# Reshaping a minibinder for a Deinococcus antitoxin domain protein

The starting design is a helical minibinder of 76 residues. Its target is the antitoxin Xre/MbcA/ParS-like toxin-binding domain-containing protein from Deinococcus sp. LM3.

Target sequence: MHMPATAIRSTIRVNVLQASARINPGLIETVPVVVRMLDTHGISRVHQSILLGLSVGAVARSLKGQLPRRLNQDQITRLSLAANVHVHLHRLYSEHAASQWMTRSSQRHPFLGLSPLAYALERGIPGLVTIYEMLLSDMTDYPTTTLAEREAGERFTLVIRADLDRLTRSVEGSG

Starting binder: MTIKDLFILFYLANQLYGEAGKELEREIDNGDNFDEFLRRSSDADLLEAMARMASKNPVAKEIFATLFREFLRSRR

Folding the sequences together gives this model.
Amino acid sequence: MHMPATAIRSTIRVNVLQASARINPGLIETVPVVVRMLDTHGISRVHQSILLGLSVGAVARSLKGQLPRRLNQDQITRLSLAANVHVHLHRLYSEHAASQWMTRSSQRHPFLGLSPLAYALERGIPGLVTIYEMLLSDMTDYPTTTLAEREAGERFTLVIRADLDRLTRSVEGSG
Amino acid sequence: MTIKDLFILFYLANQLYGEAGKELEREIDNGDNFDEFLRRSSDADLLEAMARMASKNPVAKEIFATLFREFLRSRR
Repeated sequence: MHMPATAIRSTIRVNVLQASARINPGLIETVPVVVRMLDTHGISRVHQSILLGLSVGAVARSLKGQLPRRLNQDQITRLSLAANVHVHLHRLYSEHAASQWMTRSSQRHPFLGLSPLAYALERGIPGLVTIYEMLLSDMTDYPTTTLAEREAGERFTLVIRADLDRLTRSVEGSG
Repeated sequence: MTIKDLFILFYLANQLYGEAGKELEREIDNGDNFDEFLRRSSDADLLEAMARMASKNPVAKEIFATLFREFLRSRR
């Protein structure tokens, strides 16, 4: 059963608003991580500035550990959308194809010759939402995980849990 | 890419998914805000938080699997 695009957008808006009621200076640590992530897509500092709603100086300073004092709701929304676009591109495509997708010219509606990046730069958050919804729609047509892959993920999680339990006991024992 | 980077991307990605975002906020709010949680958490703590969330939520599981594959590739 598919959620309509309008309902998906409403869900996104509600979740971001709820997160912002709890947002504090701690989310500033996310900025350099997202900036480095956007580097893997070939997106320039100037374009990162526009996408994230941060000055070019703030973007550059974040990589040097000089983090912004506070993020507003608009910036947090952009960071979350950027992370989601990244994740879903890597669910859909090979590493190389995912890294080129944002900057490559596309004839798909609504890009019509623009790159998805150029589209997002022009439209801000609504553009990022459109790209995110497109990637979600593409995933429902071409599932990226098999039953075997999901079972392997569950087994991996159990192994990590066991290793963490052993590590925790070891630290407590030495103290 | 570090385990801290992985967790940060995992947190941000899950914020758009209602119940997943709420569940992750509860994991962090266990006495701390996000910044304090990151400062006090070891790599093991961060992996455990993600694994717990992934075991409870199918969306979080898919996001984690994708980001973890990237993490593993980054270490080669």

Binder helix 1 lays Ile8, Leu9 and Leu12 across a target surface that includes Thr30, Val33 and Leu79, and sets Leu16 among target Ile12, Leu81 and Tyr132. Helix 3 sits by target Gly26 and Glu29, helix 4 reaches target Leu164, and helix 5 runs past target Val87 and Arg91.

All structures and binding effects described here are computed, not measured. Each candidate is compared with the baseline, the best design up to that point.

## Arg73Lys

Binder Arg73, in helix 5, forms a salt bridge with target Glu95. With lysine there, binding is expected to stay level with the baseline.

The binder shifts and its lysine only grazes Glu95, suggesting that the bridge contributes little. The starting design remains the baseline.

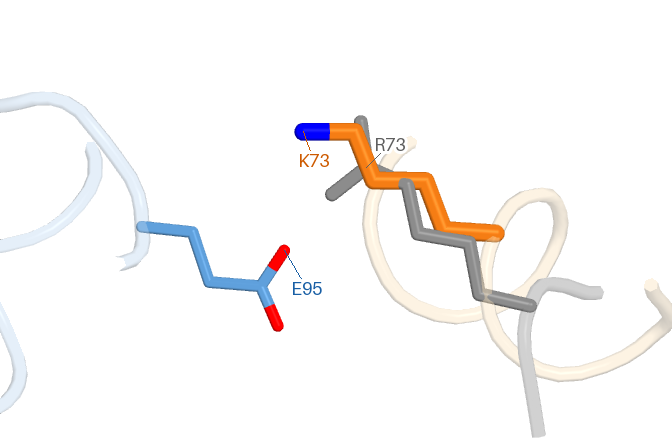
Arg73Lys beside target Glu95, with the old side chain gray, the new one orange and the target's residues blue. These views use one predicted model apiece and draw its polar contacts as dashes; the text goes by what most predictions agree on, which may be fewer bonds.

## Lys22Ser and Leu38Tyr

Binder Lys22, in helix 2, brushes target Gln18, while Leu38, in helix 3, rests against target Glu29. Judged against the baseline, these replacements confer essentially no change in predicted binding.

The serine brushes target Arg22 and the tyrosine still meets Glu29, so little seems to be gained or lost. Neither is kept.

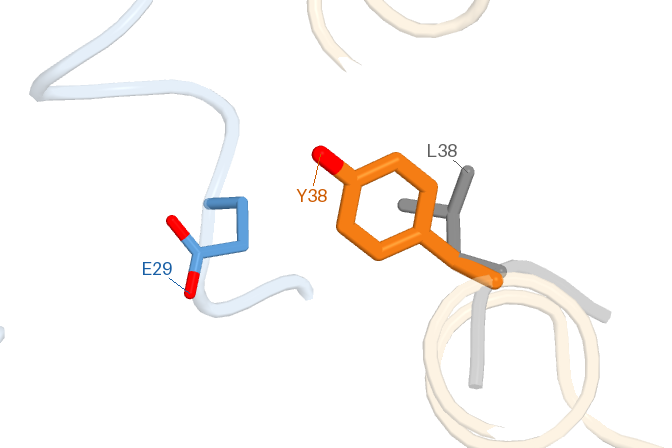
Leu38Tyr beside target Glu29.

## Asp35Ser

Binder Asp35, in helix 3, touches target Gly26 and holds its negative charge near target Glu29. With serine in its place, the modelled interaction benefits.

The binder shifts, and the serine hydrogen-bonds to Glu29 and the Gly26 backbone. Exchanging charge repulsion for a small hydrogen-bond donor probably explains the gain. Asp35Ser joins the baseline.

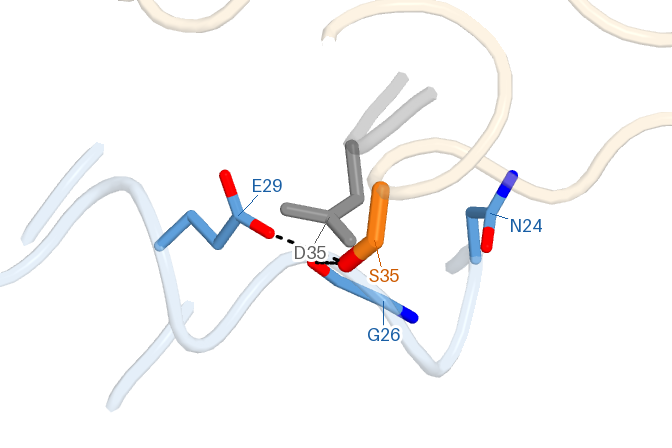
Asp35Ser with target Asn24, Gly26 and Glu29.

## Asn14Leu and Gly18Pro

In the baseline, neither binder Asn14 (helix 1) nor Gly18 (helix 2) touches the target consistently. This candidate is predicted to bind better.

The proline rests against target Thr11 and Asn15, while the leucine finds no lasting partner. Binder Tyr11 moves from target Leu27 to Pro25, and binder Gln15 and Asp29 reach target Ile76 and Ile23, respectively. Proline may add surface and stiffen the start of its helix, but its effect cannot be separated from the leucine's. Both replacements carry forward.

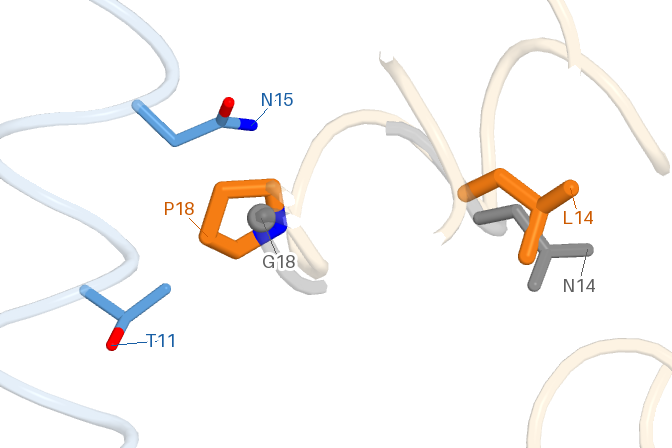
Gly18Pro and Asn14Leu with target Thr11 and Asn15.

## Leu9Asn and Asp29Leu

Binder Leu9, in helix 1, lies against target Val33 and Met37. Binder loop residue Asp29 forms a salt bridge with target Arg22 and touches target Ile23. The replacements leave a far weaker predicted binder and are dropped.

The candidate cannot be placed reliably, so its contacts are unknown. Putting a polar group on a hydrophobic patch and removing a salt bridge could each be costly.

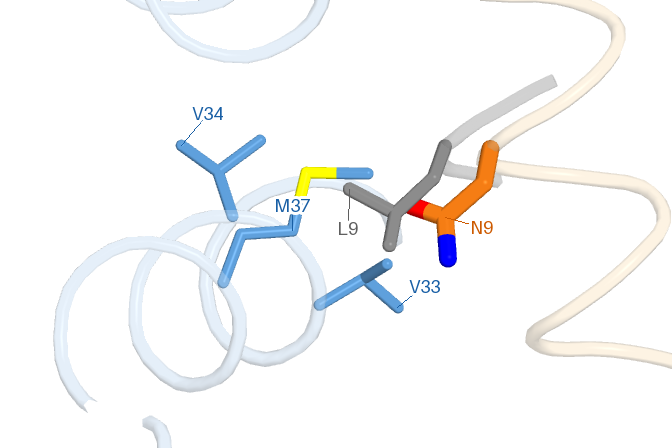
Leu9Asn with target Val33, Val34 and Met37.

## Leu16Lys and Ile28Arg

Binder Leu16, in helix 1, nestles among target Ile12, Ser80, Leu81, Asn84 and Tyr132, while Ile28, in helix 2, touches target Ile23. What this candidate does to computed binding is reduce it sharply.

The binder shifts, the lysine retains only Tyr132, and the arginine has no stable partner. These largely nonpolar sites probably accommodate charge poorly. The baseline stands.

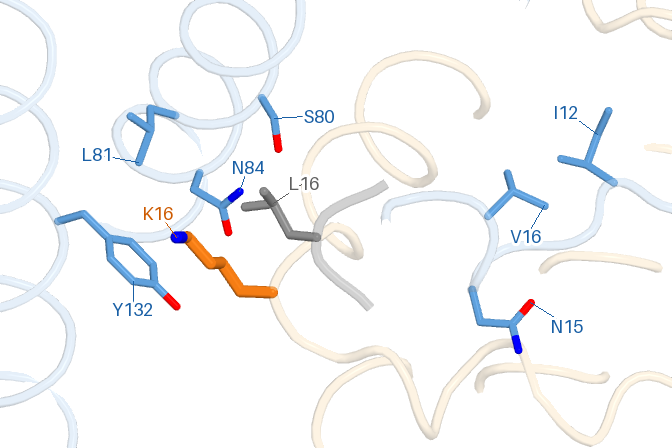
Leu16Lys amid target residues including Ile12, Leu81 and Tyr132.

## Ala44Tyr

Binder Ala44, in helix 4, touches target Thr168. Once tyrosine takes its place, binding is expected to match the baseline.

The ring makes no lasting target contact, which suggests a tolerant position at the interface rim. Alanine stays.

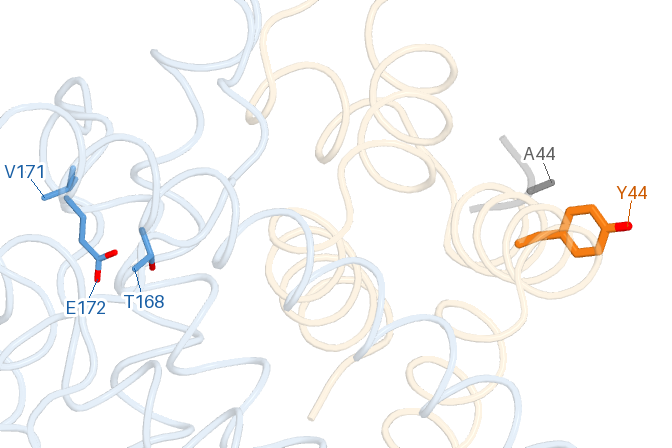
Ala44Tyr with target Thr168, Val171 and Glu172.

## Leu47Ile

Binder Leu47, in helix 4, leans on target Leu164 and Leu167. Compared with the baseline, isoleucine brings no appreciable change in predicted binding.

It keeps only the Leu164 contact, and similar hydrophobic bulk apparently suffices. The replacement is not adopted.

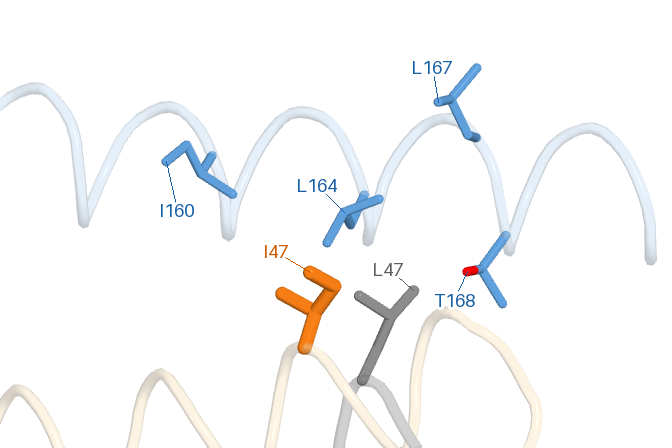
Leu47Ile with target Ile160, Leu164, Leu167 and Thr168.

## Gln15Glu

Binder Gln15, in helix 1, shares a backbone hydrogen bond with target Asn15 and touches target Ile76. With glutamate there, the modelled interaction suffers.

The glutamate instead engages target Arg22 through a salt bridge and a backbone hydrogen bond, and binder Ile28 loses target Ile23. The new charge pair seemingly fails to repay the contacts given up, so glutamine stays.

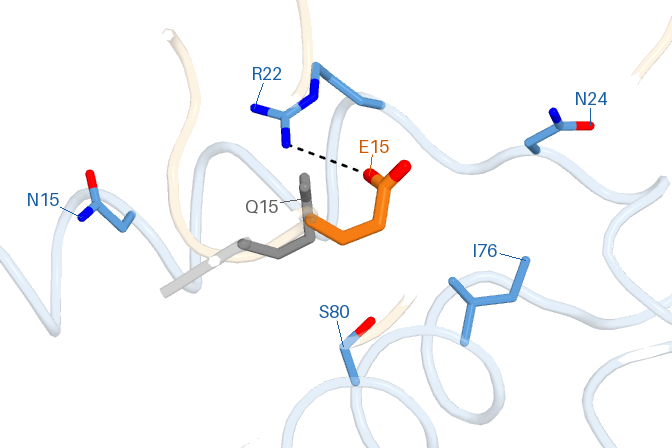
Gln15Glu with target residues including Asn15, Arg22 and Ile76.

## Pro18Gly and Phe34Ile

Binder Pro18 meets target Thr11 and Asn15, while Phe34, in helix 3, covers target Ile23 and Pro25. Next to the baseline, this candidate is predicted to bind worse.

The binder shifts, with the glycine skimming target Asn15 and Arg22 and the isoleucine touching target Gly26. Losing either ring could loosen the fit. Neither replacement is kept.

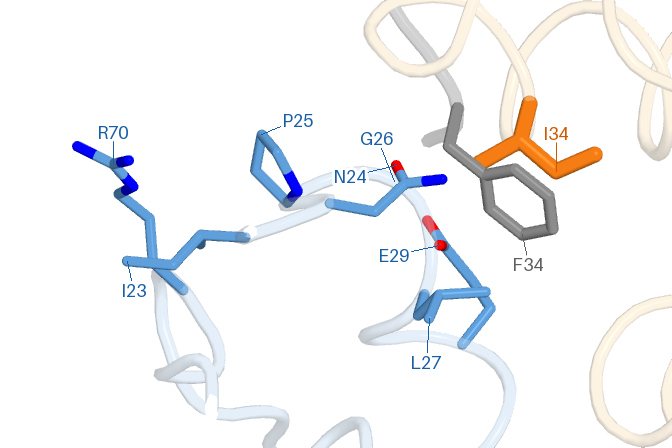
Phe34Ile with target residues including Ile23, Pro25 and Gly26.

## Leu16Met

Binder Leu16 occupies the site lined by target Ile12, Leu81 and Tyr132. Methionine leaves an about equally good predicted binder.

It trades Ile12 for target Val16 and keeps its other neighbors, so a flexible nonpolar chain appears to fill the site adequately. The baseline retains leucine.

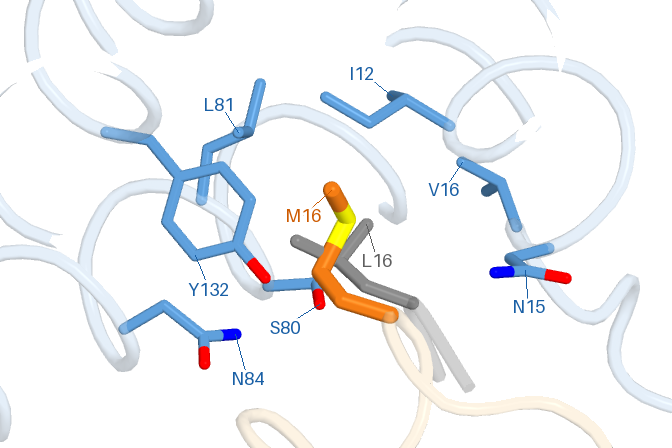
Leu16Met amid target residues including Ile12, Val16, Leu81 and Tyr132.

## Leu9Tyr and Ala13Tyr

In binder helix 1, Leu9 contacts target Val33 and Met37, and Ala13 has a backbone hydrogen bond to target Asn84. The computed effect of the two tyrosines is a large drop in binding.

No dependable bound arrangement emerges. Two bulky rings may crowd this helix face, though either alone could be responsible. Both are discarded.

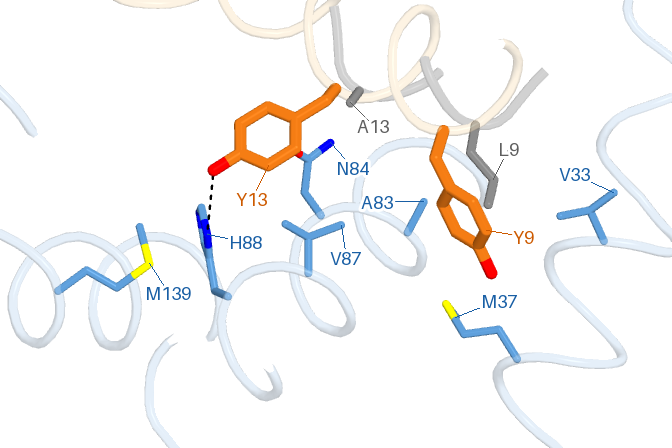
Leu9Tyr and Ala13Tyr with target residues including Val33, Met37 and Asn84.

## Ile8Tyr and Phe34Trp

Binder Ile8, in helix 1, sits on target Thr30 and Val33, and binder Phe34 on target Ile23 and Pro25. With both enlarged, binding is expected to fall far below the baseline.

The tyrosine lies by target Gly26 and Glu29 instead, and the tryptophan holds only Ile23. One or both may be too large for the original site. The baseline is unchanged.

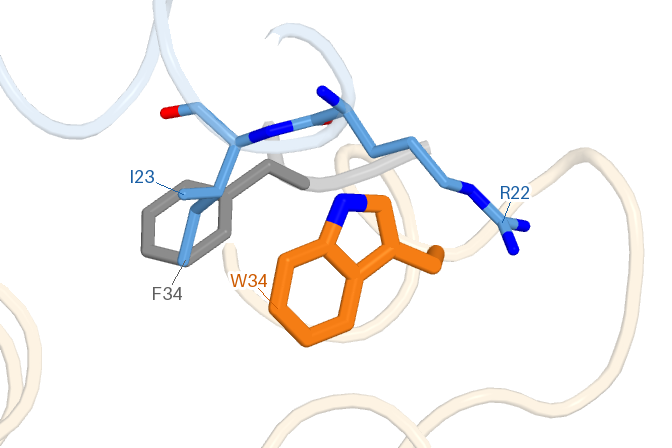
Phe34Trp with target Arg22 and Ile23, the old binder overlaid on the new pose.

## Arg73Glu

In the current baseline, binder Arg73 only grazes target Glu95. Reversing its charge confers no real change in predicted binding.

The glutamate sits near the like-charged Glu95 without evident cost, perhaps because side chains near the binder's end can move freely. Arginine stays.

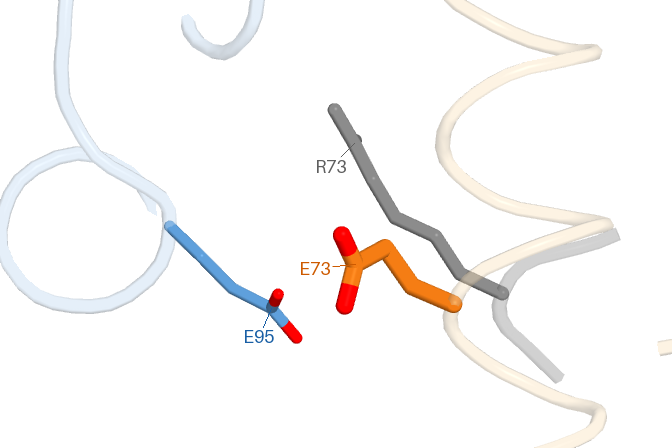
Arg73Glu beside target Glu95.

## Asp5His and Glu62Lys

Binder Asp5, in helix 1, touches target Val33 and forms a salt bridge with target Arg36. Binder Glu62, in helix 5, forms one with target Arg91. With both acids replaced, the modelled interaction suffers greatly.

The histidine keeps Val33, but both bridges vanish and the lysine puts positive charge beside Arg91. Lost charge complementarity is the likely cause, though each replacement's share is unknown. Neither carries forward.

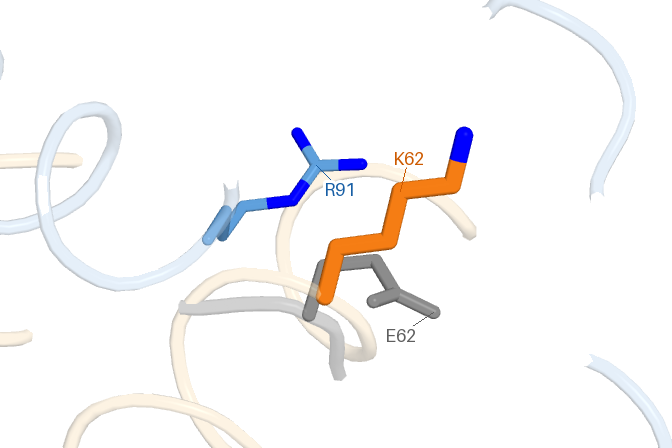
Glu62Lys beside target Arg91.

## Leu9Ala and Leu38Ile

Binder Leu9 covers target Val33 and Met37, while binder Leu38 now just brushes target Glu29. This candidate is predicted to bind less well than the baseline.

The binder shifts, the alanine scarcely reaches its patch, and the isoleucine has no consistent contact. Lost hydrophobic packing is a plausible reason, although the alanine is not tested alone. Both leucines stay.

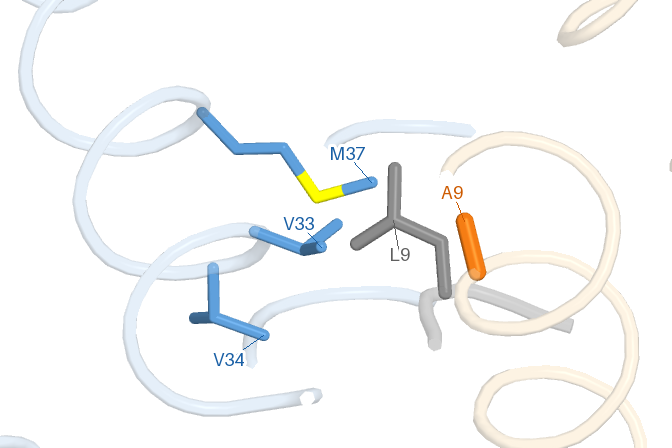
Leu9Ala with target Val33, Val34 and Met37.

## Leu9Phe and Phe34Val

Binder Leu9 meets target Val33 and Met37, and binder Phe34 meets target Ile23 and Pro25. These replacements leave a much weaker predicted binder and are set aside.

The new phenylalanine keeps leucine's partners and adds target Ala83 and His86, while the valine moves to target Leu27. Crowding at binder position 9, lost coverage at 34, or both may outweigh the added reach.

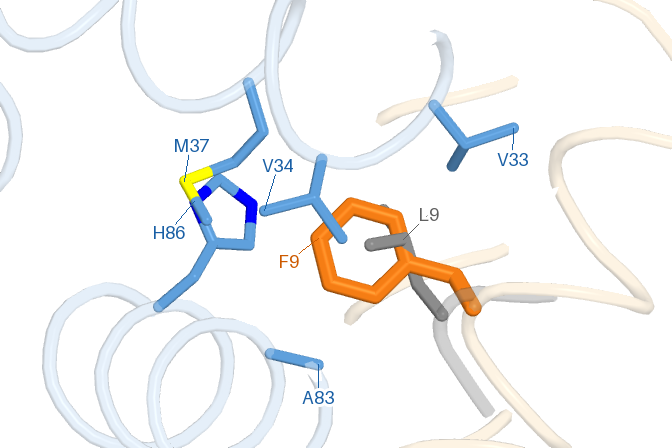
Leu9Phe with target Val33, Val34, Met37, Ala83 and His86.

## The resulting design

The best design carries Asn14Leu, Gly18Pro and Asp35Ser. It is predicted to bind far better than the start, and its interface is modelled with confidence.

Final binder: MTIKDLFILFYLALQLYPEAGKELEREIDNGDNFSEFLRRSSDADLLEAMARMASKNPVAKEIFATLFREFLRSRR

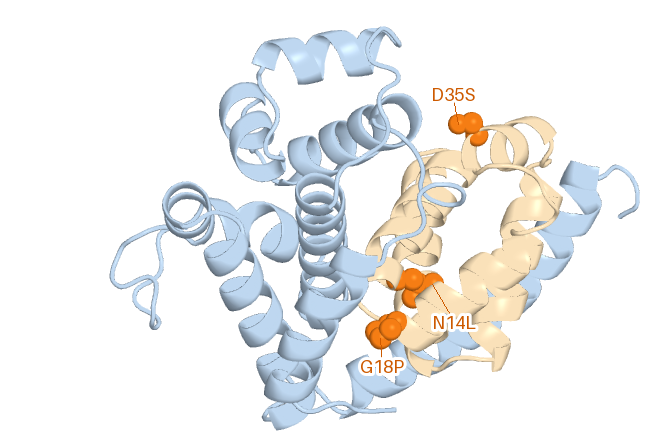
The final complex, with the target pale blue, the binder pale orange and side chains that differ from the start as orange spheres.

## What this target wants from a binder

The predictions favor medium-sized nonpolar side chains along binder helix 1: Ile8 against target Thr30 and Val33, Leu9 against target Val33 and Met37, and leucine or methionine at 16 beside target Leu81 and Tyr132. Candidates with smaller, polar or aromatic residues at 9, tyrosine at 8 or lysine at 16 all fare worse, though each carries a second replacement.

Around this core, they favor neutral Gln15 near target Ile76, Pro18 (introduced with Leu14) against target Thr11 and Asn15, and Phe34 over target Ile23 and Pro25. Shrinking or enlarging binder residue 34 looks unfavorable, again on paired evidence.

Binder positions 22, 44, 47 and 73 tolerate the replacements tried, including a charge reversal at 73. Elsewhere, the predictions favor keeping acids at binder positions 5 and 62 opposite target Arg36 and Arg91, and a small neutral hydrogen-bond donor at 35, avoiding an acid there beside target Glu29.